Designing a minibinder for an N-acetyltransferase domain-containing protein

The target is an N-acetyltransferase domain-containing protein: MPDMLVRLYALPEGRASRLGTDVTIRRALAAERRTVVAWIEERFGSLWAGEAEAALSSTPTRIHIALCKGELSGFACHDVTALGFFGPTGVDEARRGRGIGEALLFESLSAMRAAGYAYAIIGGVGPADFYARAVGAVEIPDSTPGIYADMLSPDETGT

The starting design is a 74-residue minibinder: SAFPIPDEAELDEYFARDLERLSILALRAFLRIMQKILATPKIRKDPAFKRRLAADARAFREQLERREREARAR

Here is the predicted structure of the unmutated complex.
């Protein structure tokens, strides 16, 4: 899966207006760490849970969450894999197709822009067309495995 | 709402913050990506972006070279 580059200074206007009034996007609080990390691990695996835990260790946290009627429904991290990176991000399968992923992406990239980044890297993306349409991301050829080269396997020992 | 597109001086200020705060690892990652995009034929469709990206890549390369020289001098 390729990496992508986003021009944060030319971010398109977000489409958060498509979210229902029952959806809230906000930074996770430090006190929510155990709940958020367990939720992510159950649905997306230990690698993303580990990155999310790192994102929850700073103030303000480097993770946004989506809540649907108070239920955790999605997440997006920034500045975790490395400074200037967006990701990991995920939306609960039952809640997909409602614009939650796009809203999480826009909130995270907007926070990076406000912090003074001119560019962001979206690492190891699956749906490249989604990022290209949503935020004008440009695919980088031959960018795999990139920063994840020679990473420890989380399932090598059966853990 | 929409974040306005900065003029050249504002872009330089945004860019200077990236240079100041990014680690050597992040600078290398951004530089590799910028170079790959600059080599892609699609960039010809956006010459203003190509020009800005080329300038940014040069500045990142110079910053990396400077930091590497400083590391060896220690």
């Amino acid at each position: 899966m390729p990496d992508m580059l986003v021009r944060l200074y030319a971010l398109p206007e977000g489409r958060a207006s498509r979210l229902g009034t029952d959806v809230t996007i906000r930074r996770a609080l430090a006190a929510e760490r155990r709940t958020v990390v367990a939720w992510i691990e159950e649905r997306f695996g230990s690698l993303w849970a580990g990155e999310a835990e790192a994102a929850l260790s700073s103030t303000p946290t480097r993770i946004h969450i989506a809540l649907c009627k108070g239920e955790l429904s999605g997440f997006a991290c920034h500045d975790v894999t490395a400074l200037g990176f967006f990701g990991p991000t995920g939306v609960d399968e039952a809640r997909r197709g409602r614009g939650i992923g796009e809203a999480l992406l826009f909130e995270s990239l907007s926070a990076m822009r406000a912090a003074g980044y001119a560019y962001a890297i979206i690492g190891g993306v699956g749906p490249a067309d989604f990022y290209a349409r949503a935020v004008g991301a440009v695919e980088i050829p031959d960018s795999t495995p990139g920063i994840y080269a020679d990473m420890l396997s989380p399932d090598e020992t059966g853990t | 709402s929409a974040f306005p597109i900065p003029d050249e001086a504002e872009l330089d200020e945004y860019f200077a913050r990236d240079l100041e705060r990014l680690s050597i690892l992040a600078l290398r990652a951004f530089l590799r990506i910028m170079q790959k995009i600059l080599a892609t034929p699609k960039i010809r469709k956006d010459p203003a972006f190509k020009r800005r990206l080329a300038a940014d890549a040069r500045a990142f390369r110079e910053q990396l070279e400077r930091r590497e020289r400083e590391a060896r001098a220690r």

All structures and binding outcomes here are computational predictions rather than measurements.

Trial 1 makes the mutation D56N in the starting design, our initial parent sequence. In binder helix 4, D56 rests against target Y119 and hydrogen bonds to it. Does the variant retain, exceed or fall short of the parent's predicted binding?

Result: It falls short, so D56 stays. No reliable bound structure emerges. Asparagine is nearly the same size as aspartate, which suggests that the charged carboxylate is the better partner for the tyrosine hydroxyl.

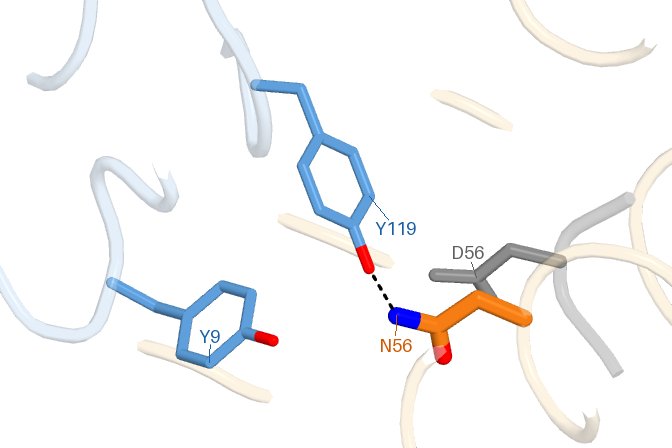
D56N is shown near target Y9 and Y119, with the old side chain in gray, the new one in orange and target residues in blue. Here and below, any dashes link polar atoms that lie close in one sampled model; the text follows the consensus of the predictions, so the two can differ.

Trial 2 is R52L, also in helix 4, where the arginine only grazes target Y9 and Y119. What verdict describes the predicted effect on binding?

Result: Decline. The variant cannot be placed on the target with confidence, and R52 stays. The arginine's faint contacts do not explain the loss.

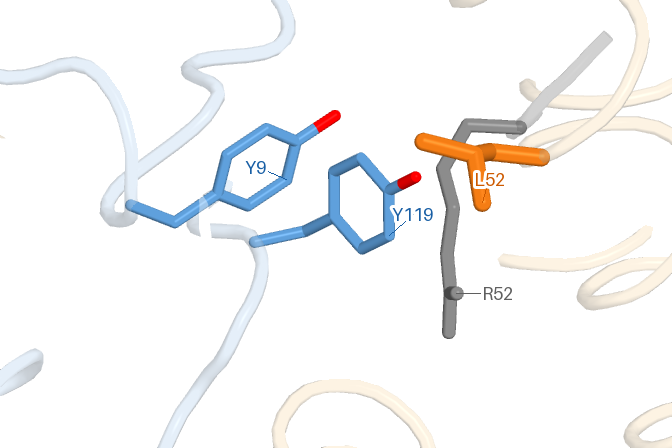
R52L is shown with target Y9 and Y119.

Trial 3 is A2H, in the binder's N-terminal loop, where alanine lies against target E13. Would I regret ordering it?

Result: Not really; predicted binding is about the same. Histidine makes no lasting contact with the target, so the contact with E13 probably contributes little. The parent sequence keeps A2.

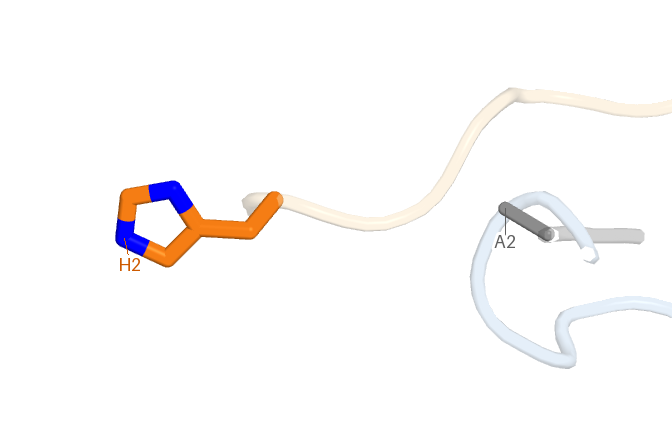
A2H is shown with the old binder overlaid on the new pose and no target residue near enough to draw.

Trial 4 is R21M, in helix 1. The arginine leans on target Y117 and hydrogen bonds to the backbone of target A115. Does the variant match, beat or trail the parent's predicted binding?

Result: It roughly matches it and is not carried forward. Methionine still meets Y117 but gives up the hydrogen bond. Elsewhere, binder F15 reaches target Y119, binder D18 bonds to that residue's backbone, and binder K36 loses its bond to the backbone of target P141. These changes may offset one another.

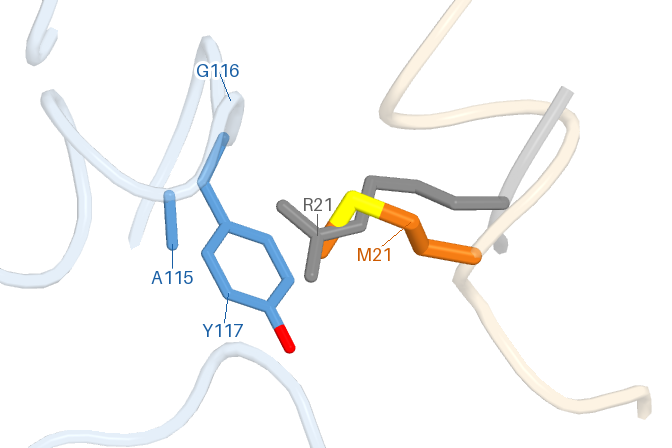
R21M is shown with target A115, G116 and Y117.

Trial 5 is F30D, in helix 2, where the phenylalanine nestles among target L5, G84, Y119 and I121. What happens to predicted binding?

Result: Decline. The prediction offers no dependable complex, and F30 stays. A likely reason is that aspartate fills less of this largely hydrophobic patch and brings a charge that is costly to bury.

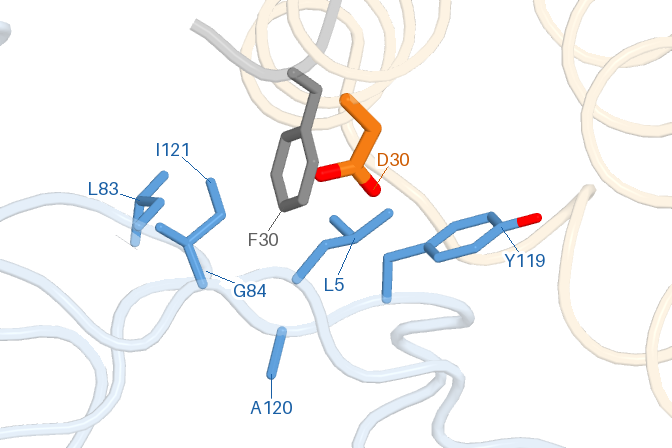
F30D is shown with target L5, L83, G84, Y119, A120 and I121.

Trial 6 is F3S, in the N-terminal loop, where the ring sits against target R113. Is this an order I would regret?

Result: Not really; computed binding hardly moves. Serine has no stable target contact, binder I33 lets go of target L5, and binder K36 loses its hydrogen bond to target P141. These contacts appear dispensable here. The parent sequence is unchanged.

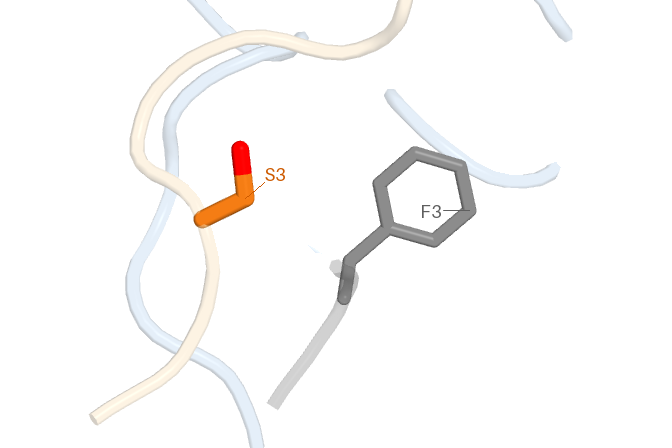
F3S is shown with the old binder overlaid on the new pose and no target residue near enough to draw.

Trial 7 is D18Q, in helix 1. The aspartate touches target Y117 and A118 and hydrogen bonds to the A118 backbone. Is the variant predicted to retain, exceed or fall short of the parent's binding?

Result: It exceeds it, and D18Q joins the parent sequence. Glutamine lies against target Y117 and Y119 and hydrogen bonds to the backbones of A118 and Y119. Its longer reach and its amide, which can both donate and accept, probably suit this exposed backbone. Binder F15 and L25 also gain contact with target Y119 and I147 respectively, while binder R17 leaves target G116 and binder K36 loses its bond to target P141.

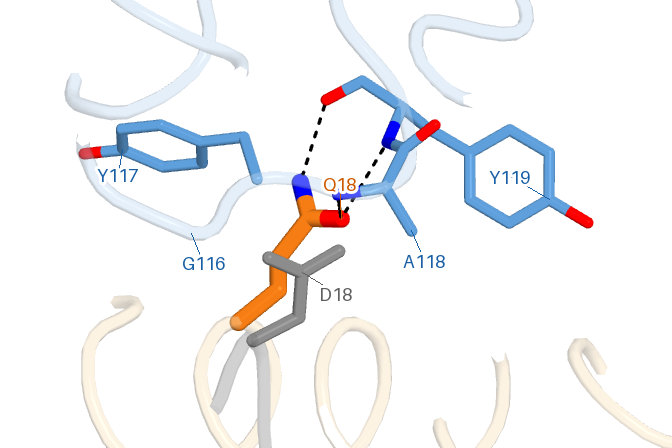
D18Q is shown with target G116, Y117, A118 and Y119.

Trial 8 is F30L. In the new parent sequence, this helix 2 ring contacts target L5, G84, Y119, A120 and I121. Which word sums up the predicted change in binding?

Result: Decline. The binder's placement becomes uncertain, and F30 stays. Leucine is hydrophobic too, so the patch seems to need the size or flat shape of the ring as well.

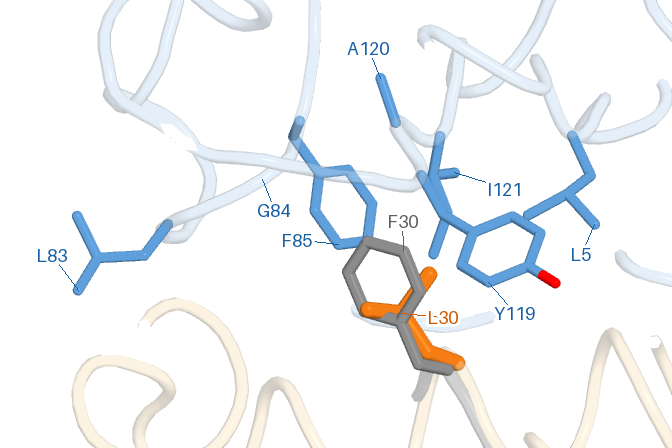
F30L is overlaid on the earlier design's pose, among target residues including L5, G84, Y119 and I121.

Trial 9 is F30D, now alongside Q18, replacing the same ring between target L5, G84, Y119, A120 and I121. Would I be sorry to have ordered it?

Result: Probably; predicted binding gets far worse, and the mutation is dropped. No convincing bound arrangement is found. The glutamine at position 18 evidently cannot make up for swapping a buried ring for a charge.

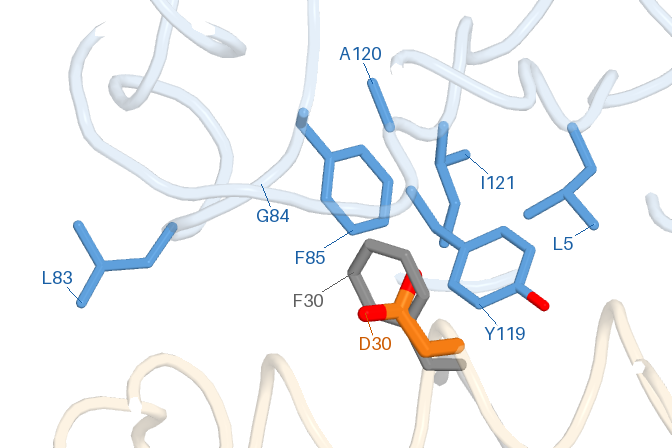
F30D is overlaid on the earlier design's pose, among target residues including L5, G84, Y119 and I121.

Trial 10 is T40Y, in the loop after helix 2, where threonine has no consistent target contact. Does predicted binding hold, rise or fall?

Result: It holds, and the parent sequence keeps T40. Tyrosine reaches target P141, but this added contact may be too exposed to contribute much.

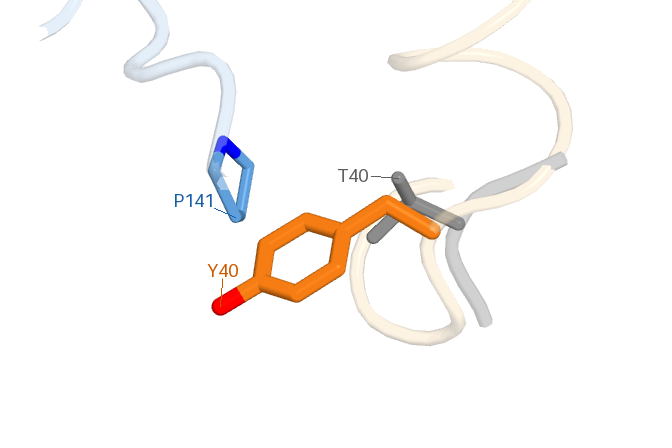
T40Y is shown with target P141.

Trial 11 is M34R, in helix 2, where methionine presses against target Y119. What is the verdict on predicted binding?

Result: Decline. The loss is large, no trustworthy complex emerges, and M34 stays. This position lies a helical turn from binder F30, so arginine plausibly pushes a charge into the same hydrophobic cluster.

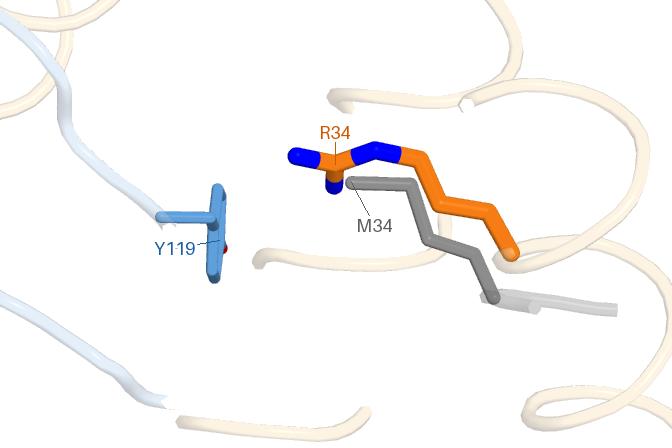
M34R is shown with target Y119.

Trial 12 is F3K, in the N-terminal loop, where the ring now contacts target S110 and R113. Would ordering this one be cause for regret?

Result: Not really; modelled binding is essentially unchanged, and F3 remains. Lysine only brushes R113. As with serine, the outcome suggests that little depends on this ring.

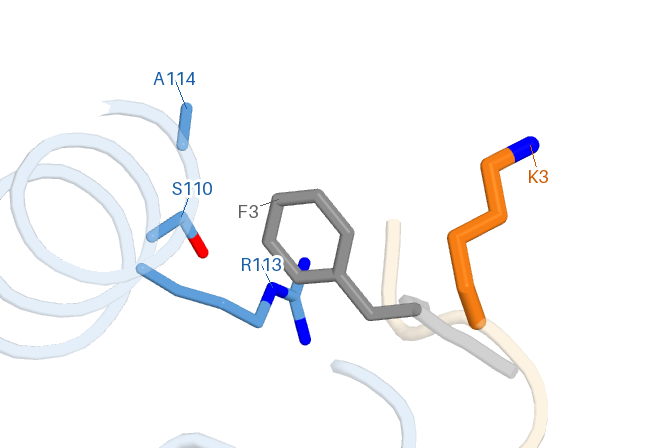
F3K is shown with target S110, R113 and A114.

Trial 13 is Y14M, in helix 1, where tyrosine makes only glancing contact with target R113, G116 and A118. Does the variant retain, exceed or fall short of the parent's computed binding?

Result: It exceeds it by a wide margin, and Y14M is carried forward. Methionine settles against target R113 and A118, and binder F3 gains contact with target A114. A flexible, unbranched side chain can probably follow this surface more closely than a rigid ring.

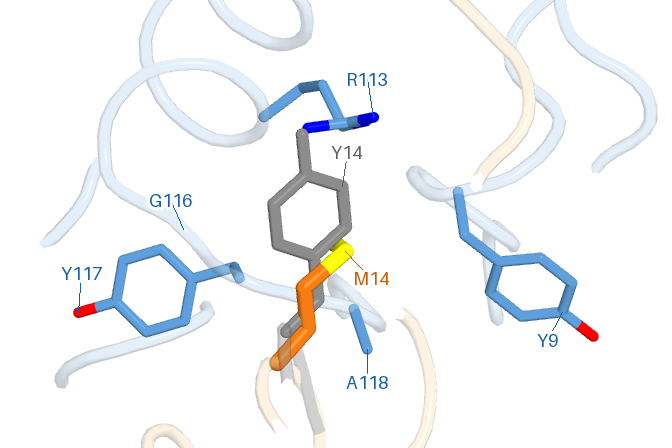
Y14M is shown with target Y9, R113, G116, Y117 and A118.

Trial 14 is I5E, in the N-terminal loop, where isoleucine just skims target Y9. What is the predicted consequence for binding?

Result: None. Glutamate skims Y9 too, and its charge presumably remains in water, where it costs little. The parent sequence keeps I5.

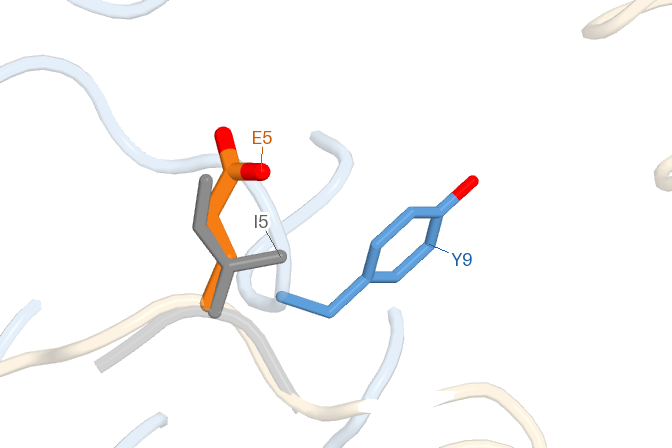
I5E is shown with target Y9.

Trial 15 is A26W, in helix 2, where alanine lightly touches target A82 and L83. Would I regret putting it on the order?

Result: Probably; predicted binding is far worse, so A26 stays. Tryptophan contacts target A82, F85 and I147, and binder K36 gains packing and a hydrogen bond with target P141. However, binder L22, A29 and F30 lose their respective contacts with target L83, F85 and L5. The bulky ring seems to wedge its neighbors away from the surface.

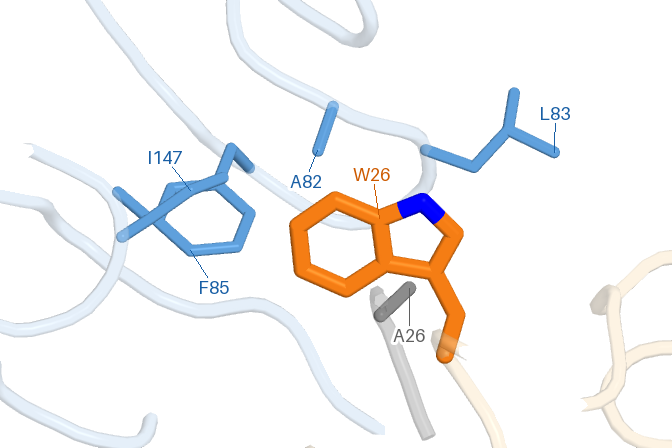
A26W is shown with target A82, L83, F85 and I147.

Trial 16 is I33A, in helix 2, where isoleucine contacts target D3, L5, I121 and I140. Does the variant match, beat or trail the parent's predicted binding?

Result: It beats it, and I33A enters the parent sequence. Alanine keeps only the I140 contact. Binder K36 trades its contact with target I140 and its bond to the D142 backbone for packing against P141 and a salt bridge with D142, while binder M14 reaches target Y9. The smaller side chain may let the helix settle into a more favorable position.

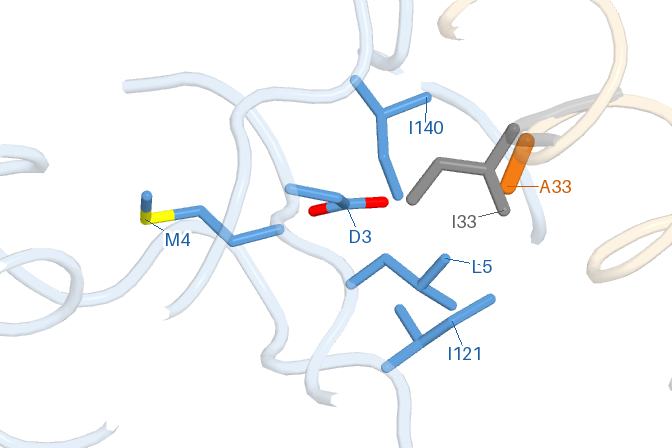
I33A is shown with target D3, M4, L5, I121 and I140.

Trial 17 is Q18W, in helix 1. The glutamine rests on target Y117 and Y119 and hydrogen bonds to the backbones of target A118 and Y119. What verdict captures the predicted effect on binding?

Result: Decline. Tryptophan covers Y117, A118 and Y119 without those hydrogen bonds, and the backbone of binder P4 loses its bond to target R113. Packing alone apparently cannot replace the amide's polar contacts. Q18 stays.

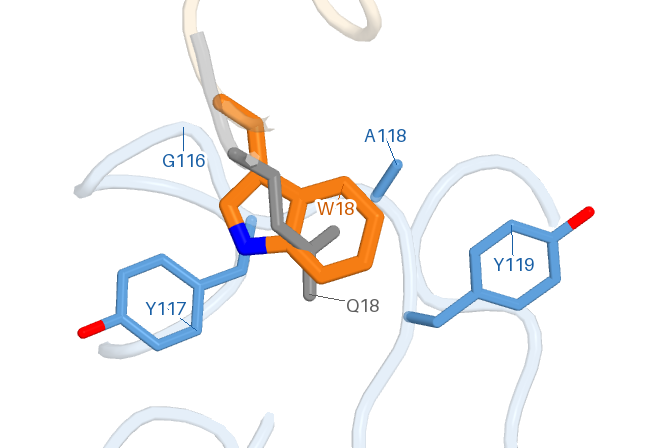
Q18W is shown with target G116, Y117, A118 and Y119.

Trial 18 is F15V, in helix 1, where the ring lies against target Y119. Is it a mutation I would regret ordering?

Result: No, it improves predicted binding and joins the parent sequence. Valine scarcely reaches target A118 and Y119, so the contacts do not explain the gain. Less crowding near Y119 is one possibility.

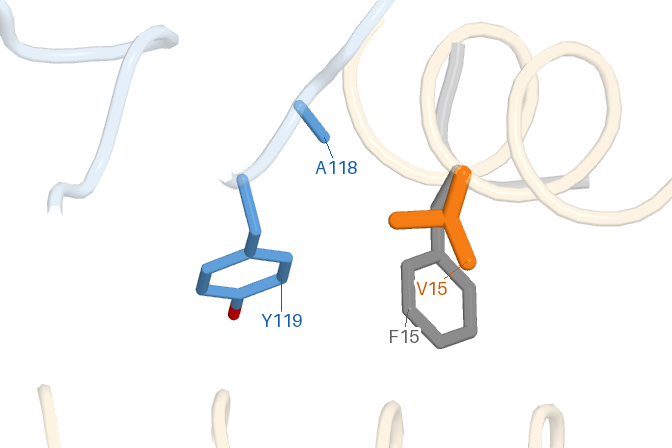
F15V is shown with target A118 and Y119.

Trial 19 is S1N, at the binder's N-terminus, where serine grazes target E13. Does the variant retain, exceed or fall short of the parent's predicted binding?

Result: It retains it and is not carried forward. Asparagine brushes target A10, L11, P12 and E13. Binder A2 gains a backbone-to-backbone hydrogen bond with target L11 and contact with target F106, but this end of the chain may be too mobile to benefit.

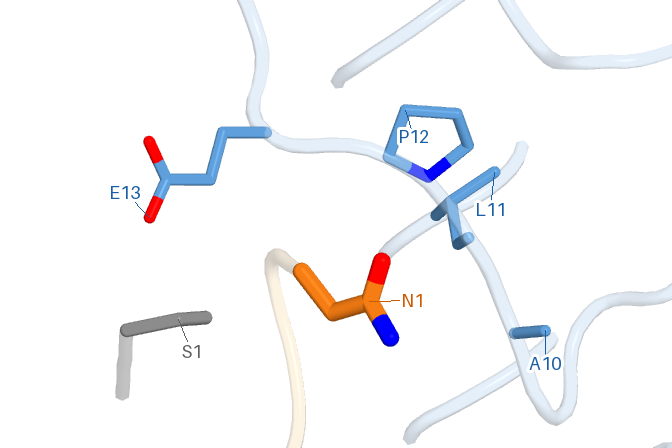
S1N is shown with target A10, L11, P12 and E13, with the old binder overlaid on the new pose.

The best design overall is Y14M/F15V/D18Q/I33A, which has a confidently modelled interface and far better predicted binding than the start. Its sequence is: SAFPIPDEAELDEMVARQLERLSILALRAFLRAMQKILATPKIRKDPAFKRRLAADARAFREQLERREREARAR

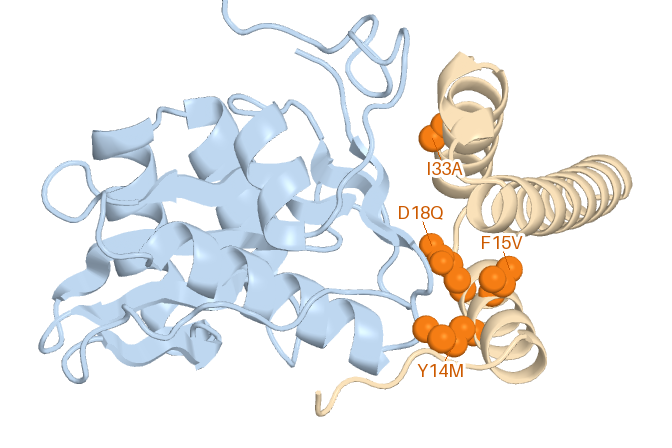
The final complex is shown with the target in pale blue, the binder in pale orange and the side chains that differ from the start as orange spheres.

So what does this target want from a binder? The predictions favor an interface built around target Y119 and the neighboring hydrophobic surface at L5 and I121. On the binder, that means phenylalanine at 30, nonpolar methionine at 34, and aspartate at 56 to hydrogen bond with Y119. Arginine at 52 is preferred to leucine despite its faint contacts.

Along target residues 113 to 119, the predictions favor a flexible methionine at binder position 14, a compact valine at 15, and a glutamine at 18 that bonds to the target backbone. In helix 2 they favor small side chains at 26 and 33, with binder K36 pairing with target D142. The mutations tried at binder positions 1, 2, 3, 5, 21 and 40 make little predicted difference.

The changes to avoid, on these predictions, are a charge at 30 or 34, a smaller hydrophobic residue at 30, a neutral amide at 56, and tryptophan at 18 or 26, where its bulk comes at the expense of existing contacts.